Side-chain substitutions in a nanobody designed against DhaM

The starting design is a nanobody (VHH) modelled against Enterococcus DhaM, the phosphoryl donor subunit of dihydroxyacetone kinase. It lies across a target helix, while its CDR3 loop reaches a neighbouring strand. Every structure and binding effect described here, however reasonable it looks, is computed rather than measured.

Target sequence: MNGILLVSHSKKITDGLKEMIEEMIGTDSKASIYSLGGMEDGRLGTSATKILDGIQECKDFRNIFIFCDIGSAVLSAEVAIEMASEELLKKIMLIDAPLVEGAFTVSVQASVMNSKEDILKDILSYY

Starting binder sequence: QVQLVESGGGVVQTGDSLMLSCTVSGHISSYYIDGWFRQTPRKQREFVAAIRSKGGPAIYGNSVKGRFTVSRDNAKNMVYLRMNSLKPEDTAVYFCAVLEREKEGGIYHGRKTYWGQGTQVTVSS

Structure prediction before any mutation:
């Protein structure tokens, strides 16, 4: 199993992106998609605590890939990673790629692959 | 050789305000985050606030949101934490931190965190 964590200031953006990805890869694949945009109450913003909760849900997964839309979302993701257990840190990859294109590309590969090197091969060739 | 020195801690009363400062020196990559964390003797270190090295919107822990403000002075390479409406629950050692990430091929790998020695804040009833 691979976790794909979507972070944006808008819950609606990450909900819509999750829906699009799941239509492509299905919900019974090696990739689990997590919509972590917005605050806990659904307001605009980002929450390091919400992102950390998403990371914890992936504790038994092989790889955890995080995608963010803009700078303060990256800030929240970095703080969430700092708060994560040392065991989880080895599984977490924060990807510097456009949220929609990057998350879509990696989700497709992660739906059928287990190796982070193979999963990330295509995204590294473009960015 | 990144060095962080906190100052401004002390003993205050419930409802008071206090400002902490952190001087950041040494060689750091252009991508890093300034953070404030706090710890009591029997608890894990708690996230308080963070802001990018270049400024911009800050983020806050839930327990301090609306009461605390983090800011930077880029000319002095200093980070501040303004703490308003202090409560006894805010009593802790406050640590300044720099979160530096190693970036390779479009992927942020690992982490390196630098910690100050901490400054005590005590809020009496």
């Amino acid at each position: 199993m691979n976790g794909i964590l979507l972070v944006s200031h808008s819950k609606k953006i990450t909900d819509g992106l999750k829906e699009m990805i799941e239509e492509m890869i299905g919900t019974d694949s090696k990739a689990s998609i997590y919509s972590l945009g917005g605050m806990e109450d659904g307001r605009l913003g980002t929450s390091a605590t919400k992102i950390l909760d998403g990371i914890q849900e992936c504790k038994d997964f092989r790889n955890i890939f995080i995608f963010c839309d803009i700078g303060s979302a990256v800030l929240s993701a970095e703080v969430a990673i700092e708060m994560a257990s040392e065991e989880l840190l080895k599984k977490i990859m924060l990807i510097d790629a456009p949220l929609v294109e990057g998350a879509f590309t990696v989700s497709v590969q992660a739906s059928v692959m287990n190796s982070k090197e193979d999963i990330l091969k295509d995204i590294l060739s473009y960015y | 050789q990144v060095q962080l020195v906190e100052s401004g801690g002390g003993v205050v009363q419930t409802g008071d305000s206090l400002m902490l400062s952190c001087t950041v020196s040494g060689h750091i990559s252009s991508y890093y985050i300034d953070g404030w964390f706090r710890q009591t003797p029997r608890k894990q270190r708690e996230f308080v606030a963070a802001i990018r090295s270049k400024g911009g919107p800050a983020i806050y822990g839930n327990s301090v949101k609306g009461r605390f403000t983090v800011s930077r002075d880029n000319a002095k390479n200093m980070v501040y934490l303004r703490m308003n409406s202090l409560k006894p629950e805010d009593t802790a050692v406050y640590f300044c931190a720099v979160l530096e990430r190693e970036k390779e091929g479009g992927i942020y790998h690992g982490r390196k965190t630098y910690w100050g020695q901490g400054t005590q804040v005590t809020v009496s009833s």

Numbering runs sequentially along each chain, not by an antibody scheme. Binder I33 in CDR1, F47 in the framework and I59 in CDR2 together cover the target's hydrophobic L75, V79 and M83. In CDR3, R101, R111 and K103 form salt bridges with target E78, E82 and D96, respectively. The backbone of binder G106 and Y108 hydrogen-bonds to that of target D96 and L94. This design is the initial reference, and each new design is built from, and compared with, the reference at that point.

Design 1 substitutes A to V at position 50 in CDR2 and T to E at position 113 in CDR3, and scores far below the reference. Originally, A50 grazes target L75 and V79, while T113 hydrogen-bonds to target E82. The variant cannot be placed reliably on the target, so repulsion from E82 or crowding by the valine remains conjecture.

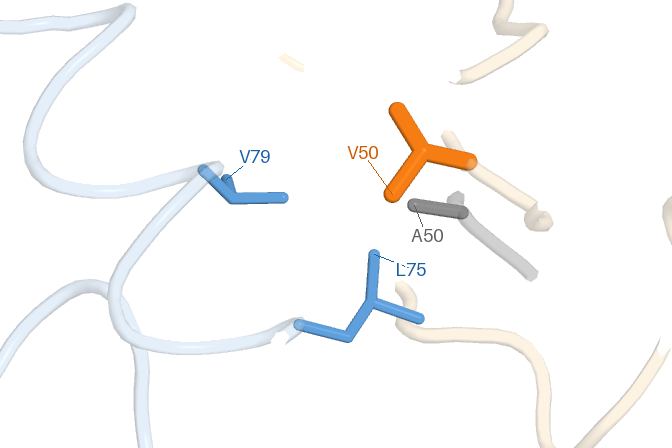
A to V at position 50 near target L75 and V79, with the old side chain gray, the new one orange and target residues blue. These views use one predicted model apiece and draw its polar contacts as dashes; the discussion ignores those that don't recur across predictions.

Design 2 combines R to S at position 52 in CDR2 with Y to R at position 108 in CDR3. Its predicted affinity is higher, and it becomes the reference. S52 gives up a hydrogen bond to the backbone of target G71. R108 keeps the backbone pairing with target L94 and adds salt bridges to E78 and D96. A positive charge plausibly suits this acidic patch, although either substitution could account for the gain.

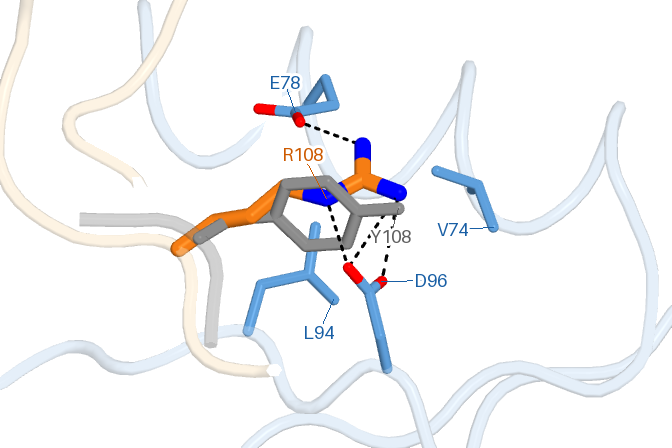
Y to R at position 108, with target V74, E78, L94 and D96.

In design 3, P to G at position 57 and I to V at position 59, both in CDR2, are predicted to be tolerated. Position 57 only brushes target L75 either way. The shorter valine still rests on L75 but no longer on S76 or V79. New contacts elsewhere, including binder F37 against target E82, may compensate. The reference stays.

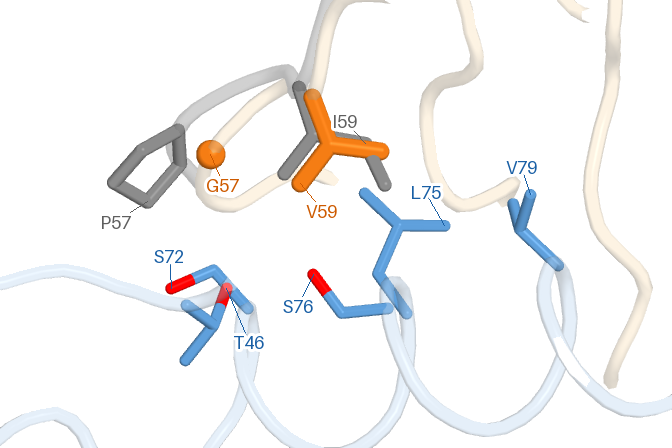
P to G at position 57 and I to V at position 59, with target L75, S76 and V79.

Design 4 carries I to L at position 107 and R to L at position 108, and scores about level with the reference, which is retained. L107 keeps target M93, L120 and L124 but loses I95. L108 forfeits the salt bridges while preserving the backbone bond to target L94 and lying against L94 and D96. The charge at position 108 therefore appears dispensable in this combination.

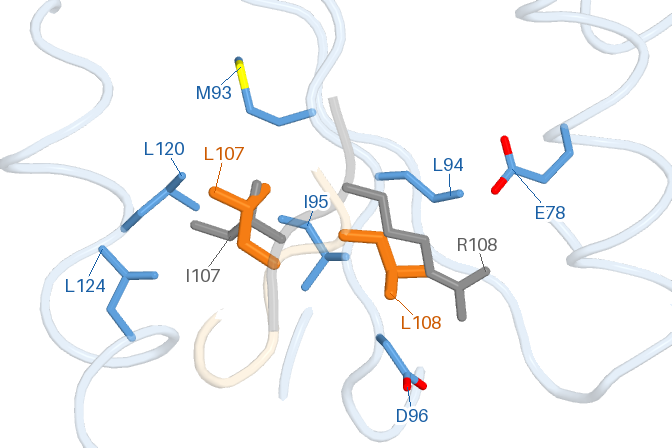
I to L at position 107 and R to L at position 108, with target E78, M93 to D96, L120 and L124.

Design 5, with I to M at position 51 and P to S at position 57, leaves predicted affinity essentially unchanged. Both CDR2 positions merely skim target L75 before and after, so there is probably little contact to gain or lose. Neither substitution is kept.

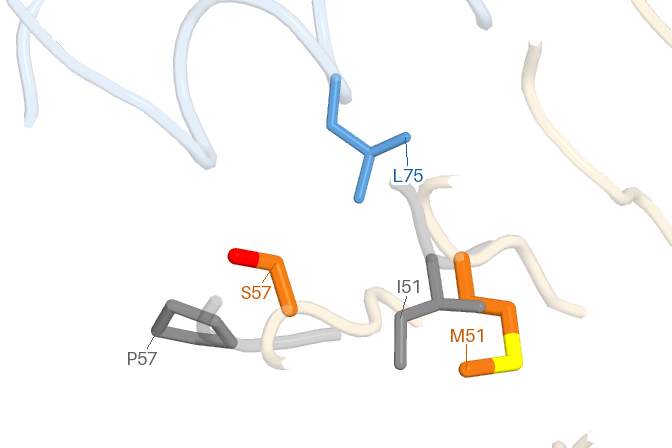
I to M at position 51 and P to S at position 57, near target L75.

Design 6 introduces I to G at position 51 and S to G at position 52, and is inferior by the score. The contacts do not explain this, since both positions stay marginal to target L75. Adjacent glycines may make CDR2 too flexible.

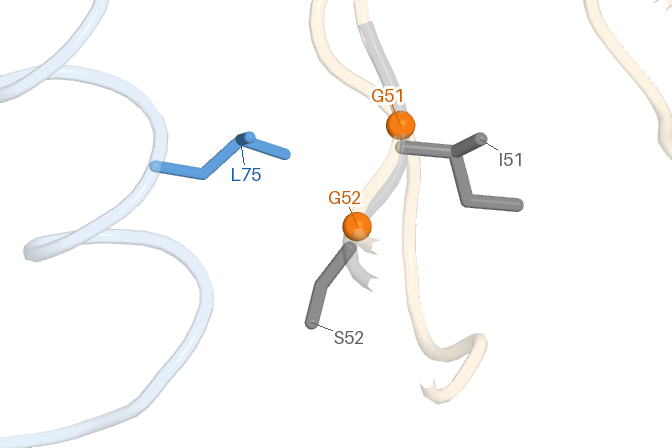
I to G at position 51 and S to G at position 52, near target L75.

Design 7 pairs H to Y at position 109 with T to A at position 113, both in CDR3, and is predicted to be damaging. Either ring at position 109 scarcely reaches target I92 and M93. Alanine lacks the hydroxyl that bonds to target E82, which makes it the likelier cause, though it is not tested alone.

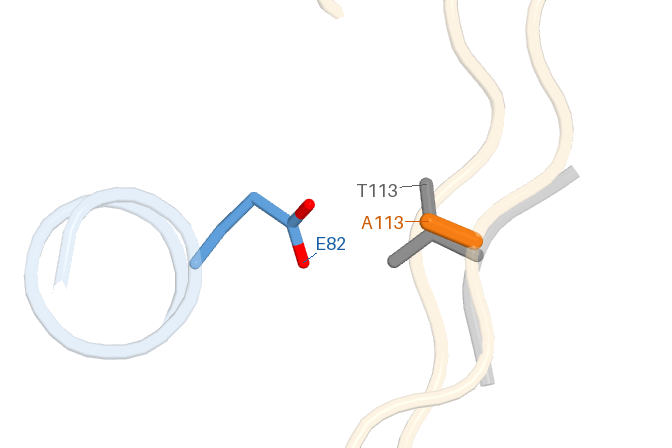
T to A at position 113, beside target E82.

With A to S at position 50 and G to D at position 106, design 8 scores below the reference. The polar serine loosens the contact with target L75. D106 loses the backbone bond to target D96, perhaps because the carboxylates repel. Binder K65 also comes near the like-charged target R43, so several causes are possible.

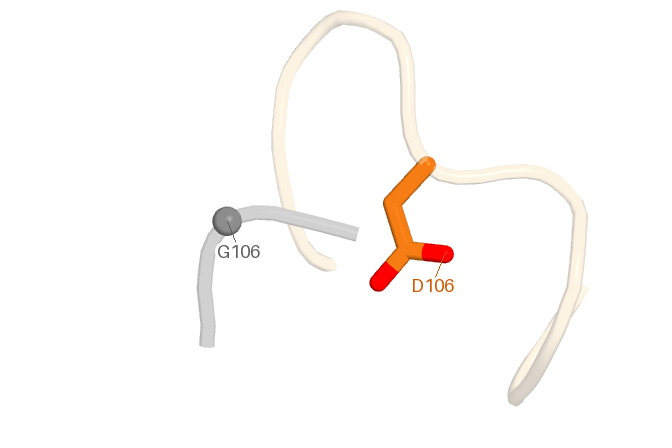
G to D at position 106, with the old binder laid onto the new pose and no target residue near enough to draw.

Design 9 substitutes E to D at position 104 and R to D at position 111, both in CDR3. Predicted affinity is lower. In the reference, E104 hardly meets target L124, but R111 forms salt bridges with target E82 and E86, bonds to the backbone of E82 and A84, and leans on L89. Neither aspartate holds a lasting contact. Reversing the charge beside these glutamates is probably the larger cost.

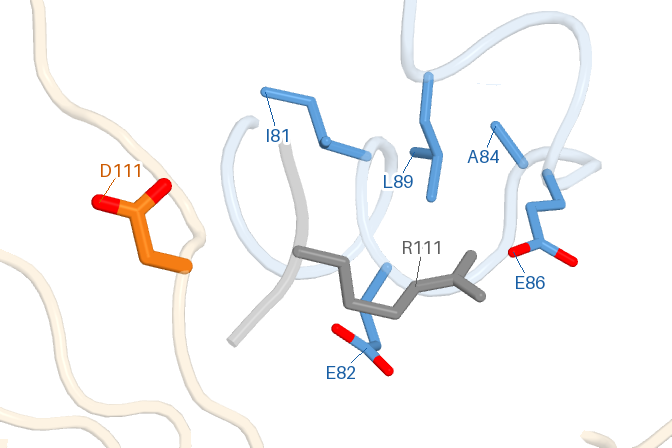
R to D at position 111, with target I81, E82, A84, E86 and L89.

Design 10 joins A to S at position 50 with E to V at position 104, and is inferior by the score. Position 104 remains at the fringe of target L124, while serine again weakens the packing against target L75. Both designs containing S50 fall behind, suggesting that a hydroxyl suits this hydrophobic spot poorly.

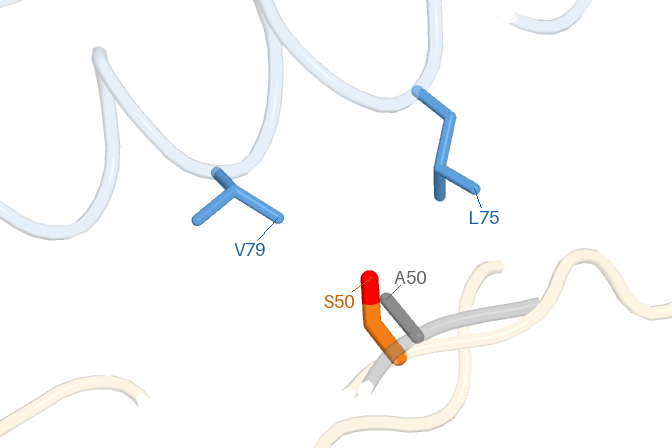
A to S at position 50, with target L75 and V79.

In design 11, R to W at position 101 and G to L at position 106 are predicted to be advantageous, and both enter the reference. Tryptophan trades salt bridges with target E78 and E82 for a broad ring lying against E78 and I81. Leucine retains the backbone bond to target D96 and reaches I123, L124 and Y127. Binder Y31 gains a hydrogen bond to target E78, while binder I107 leaves target M93, I95 and L120. The new nonpolar contacts plausibly outweigh the losses, but the credit cannot be divided.

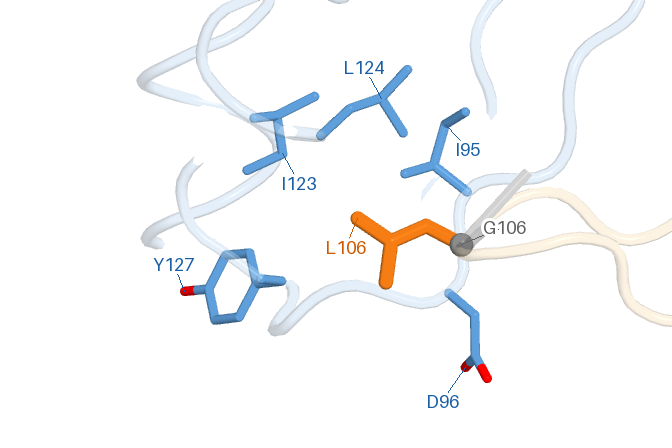
G to L at position 106, with target I95, D96, I123, L124 and Y127.

Design 12 makes the CDR3 substitutions L to F at position 99 and G to Q at position 110. It scores above the reference and replaces it. Phenylalanine, like leucine, sits against target E82. Glutamine offers that residue an amide hydrogen bond where glycine has no stable contact. Binder W101 now also bonds to E82, and binder F37 meets target M83. The pair may succeed by enclosing the glutamate while supplying donors to its carboxylate.

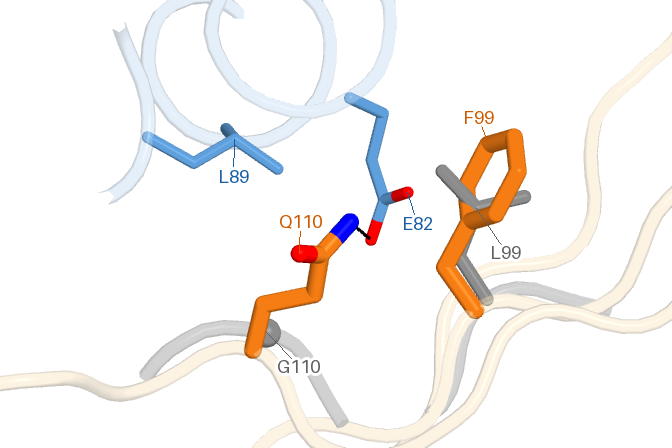
L to F at position 99 and G to Q at position 110, with target E82 and L89.

Design 13 has P to I at position 57 and T to S at position 113, and is comparable by the score. Isoleucine settles against target G71 and S72, whereas proline only grazes S72 and L75. Serine preserves the hydrogen bond to target E82, consistent with the hydroxyl being what matters at position 113. The reference is unchanged.

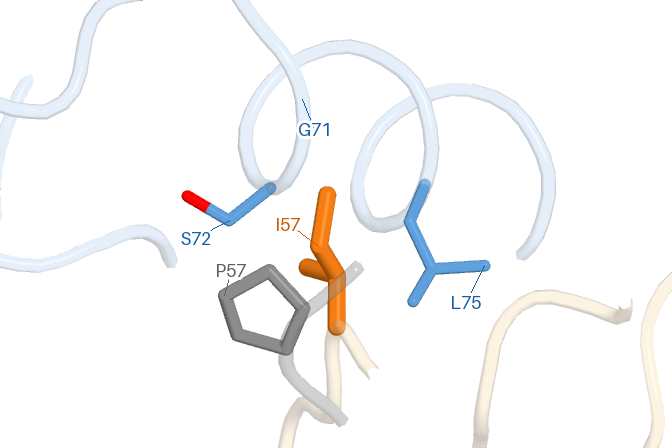
P to I at position 57, with target G71, S72 and L75.

Design 14 couples P to I at position 57 with A to T at position 58. The pair is predicted to be tolerated but is not carried forward. I57 contacts target G71, S72 and L75, and T58 just reaches L75, which alanine does not. Extra contact along this edge of CDR2 seems to add little.

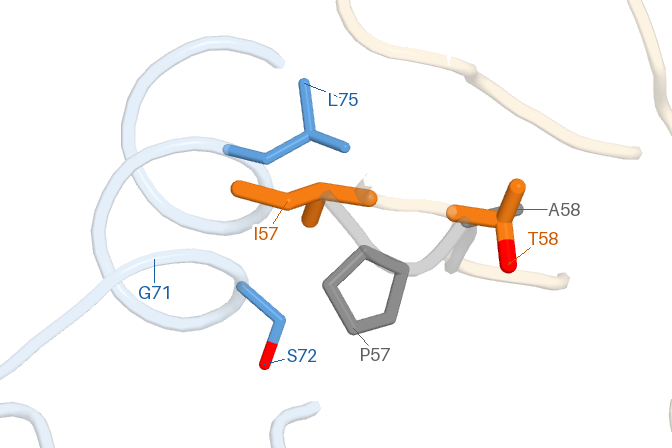
P to I at position 57 and A to T at position 58, with target G71, S72 and L75.

Design 15, with I to A at position 59 and R to Y at position 108, has lower predicted affinity. Alanine keeps target L75 but loses S76 and V79. Tyrosine retains the backbone bond to target L94 and adds contact with I95, but cannot form the salt bridges. Similar losses are tolerated separately in designs 3 and 4, so the cost may lie in their combination, in alanine's smaller size or in tyrosine's fit.

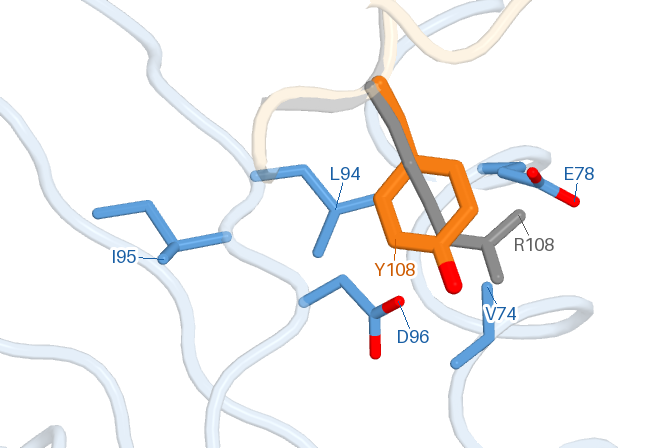
R to Y at position 108, with target V74, E78, L94, I95 and D96.

Design 16 substitutes Y to H at position 31 in CDR1 and I to E at position 59, and scores far below the reference. Histidine keeps the hydrogen bond to target E78 but not the packing. Glutamate leaves target L75 and V79, bonding instead to S76 and the backbone of A48. Binder F37, F47 and T113 also lose interactions. A charge beside the hydrophobic patch may unsettle the wider interface.

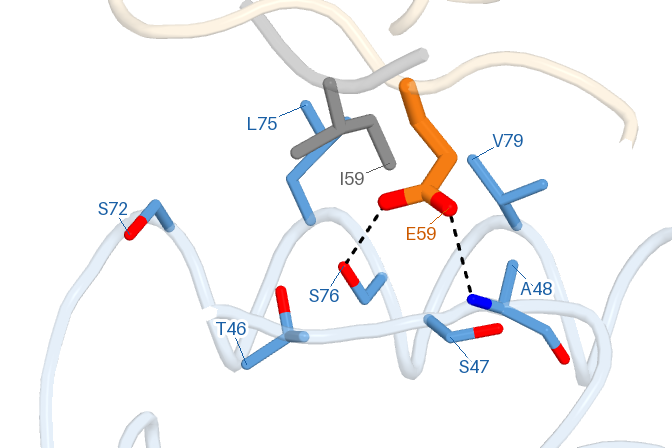
I to E at position 59, with target S47, A48, L75, S76 and V79.

Design 12 is the best overall, scoring far above the start with a confidently predicted interface. It carries S52, F99, W101, L106, R108 and Q110.

Final binder sequence: QVQLVESGGGVVQTGDSLMLSCTVSGHISSYYIDGWFRQTPRKQREFVAAISSKGGPAIYGNSVKGRFTVSRDNAKNMVYLRMNSLKPEDTAVYFCAVFEWEKEGLIRHQRKTYWGQGTQVTVSS

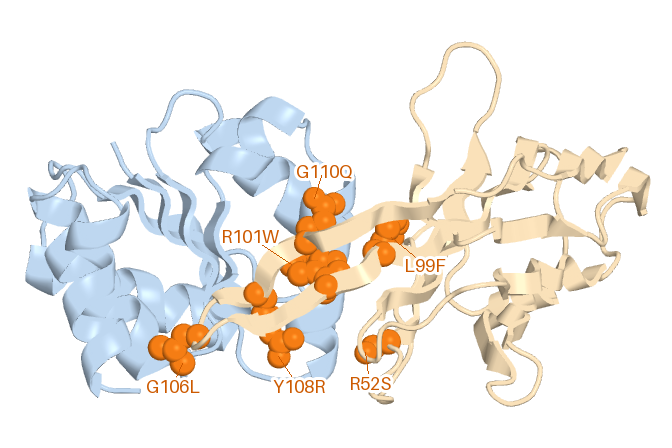
The final complex, with the target pale blue, the binder pale orange and side chains that differ from the start as orange spheres.

The predictions favor a binder that covers target L75, V79 and M83 with hydrophobic side chains, here I33, F37, F47 and I59, with alanine retained at position 50. Around target E78 and E82 they favor aromatic rings and hydrogen-bond donors, supplied by Y31, F99, W101, Q110 and a hydroxyl at position 113. Binder positions 106 and 108 pair through the backbone with target D96 and L94. Leucine at 106 extends onto target I123, L124 and Y127, while K103 and R108 complement target D96, although leucine at 108 is tolerated in the combination tried. Binder position 57 accepts varied side chains.

Because substitutions come in pairs, the features to avoid are inferences. The predictions disfavor designs with acidic residues at binder positions 59, 106, 111 or 113, serine or valine at 50, alanine at 113, or adjacent glycines at 51 and 52.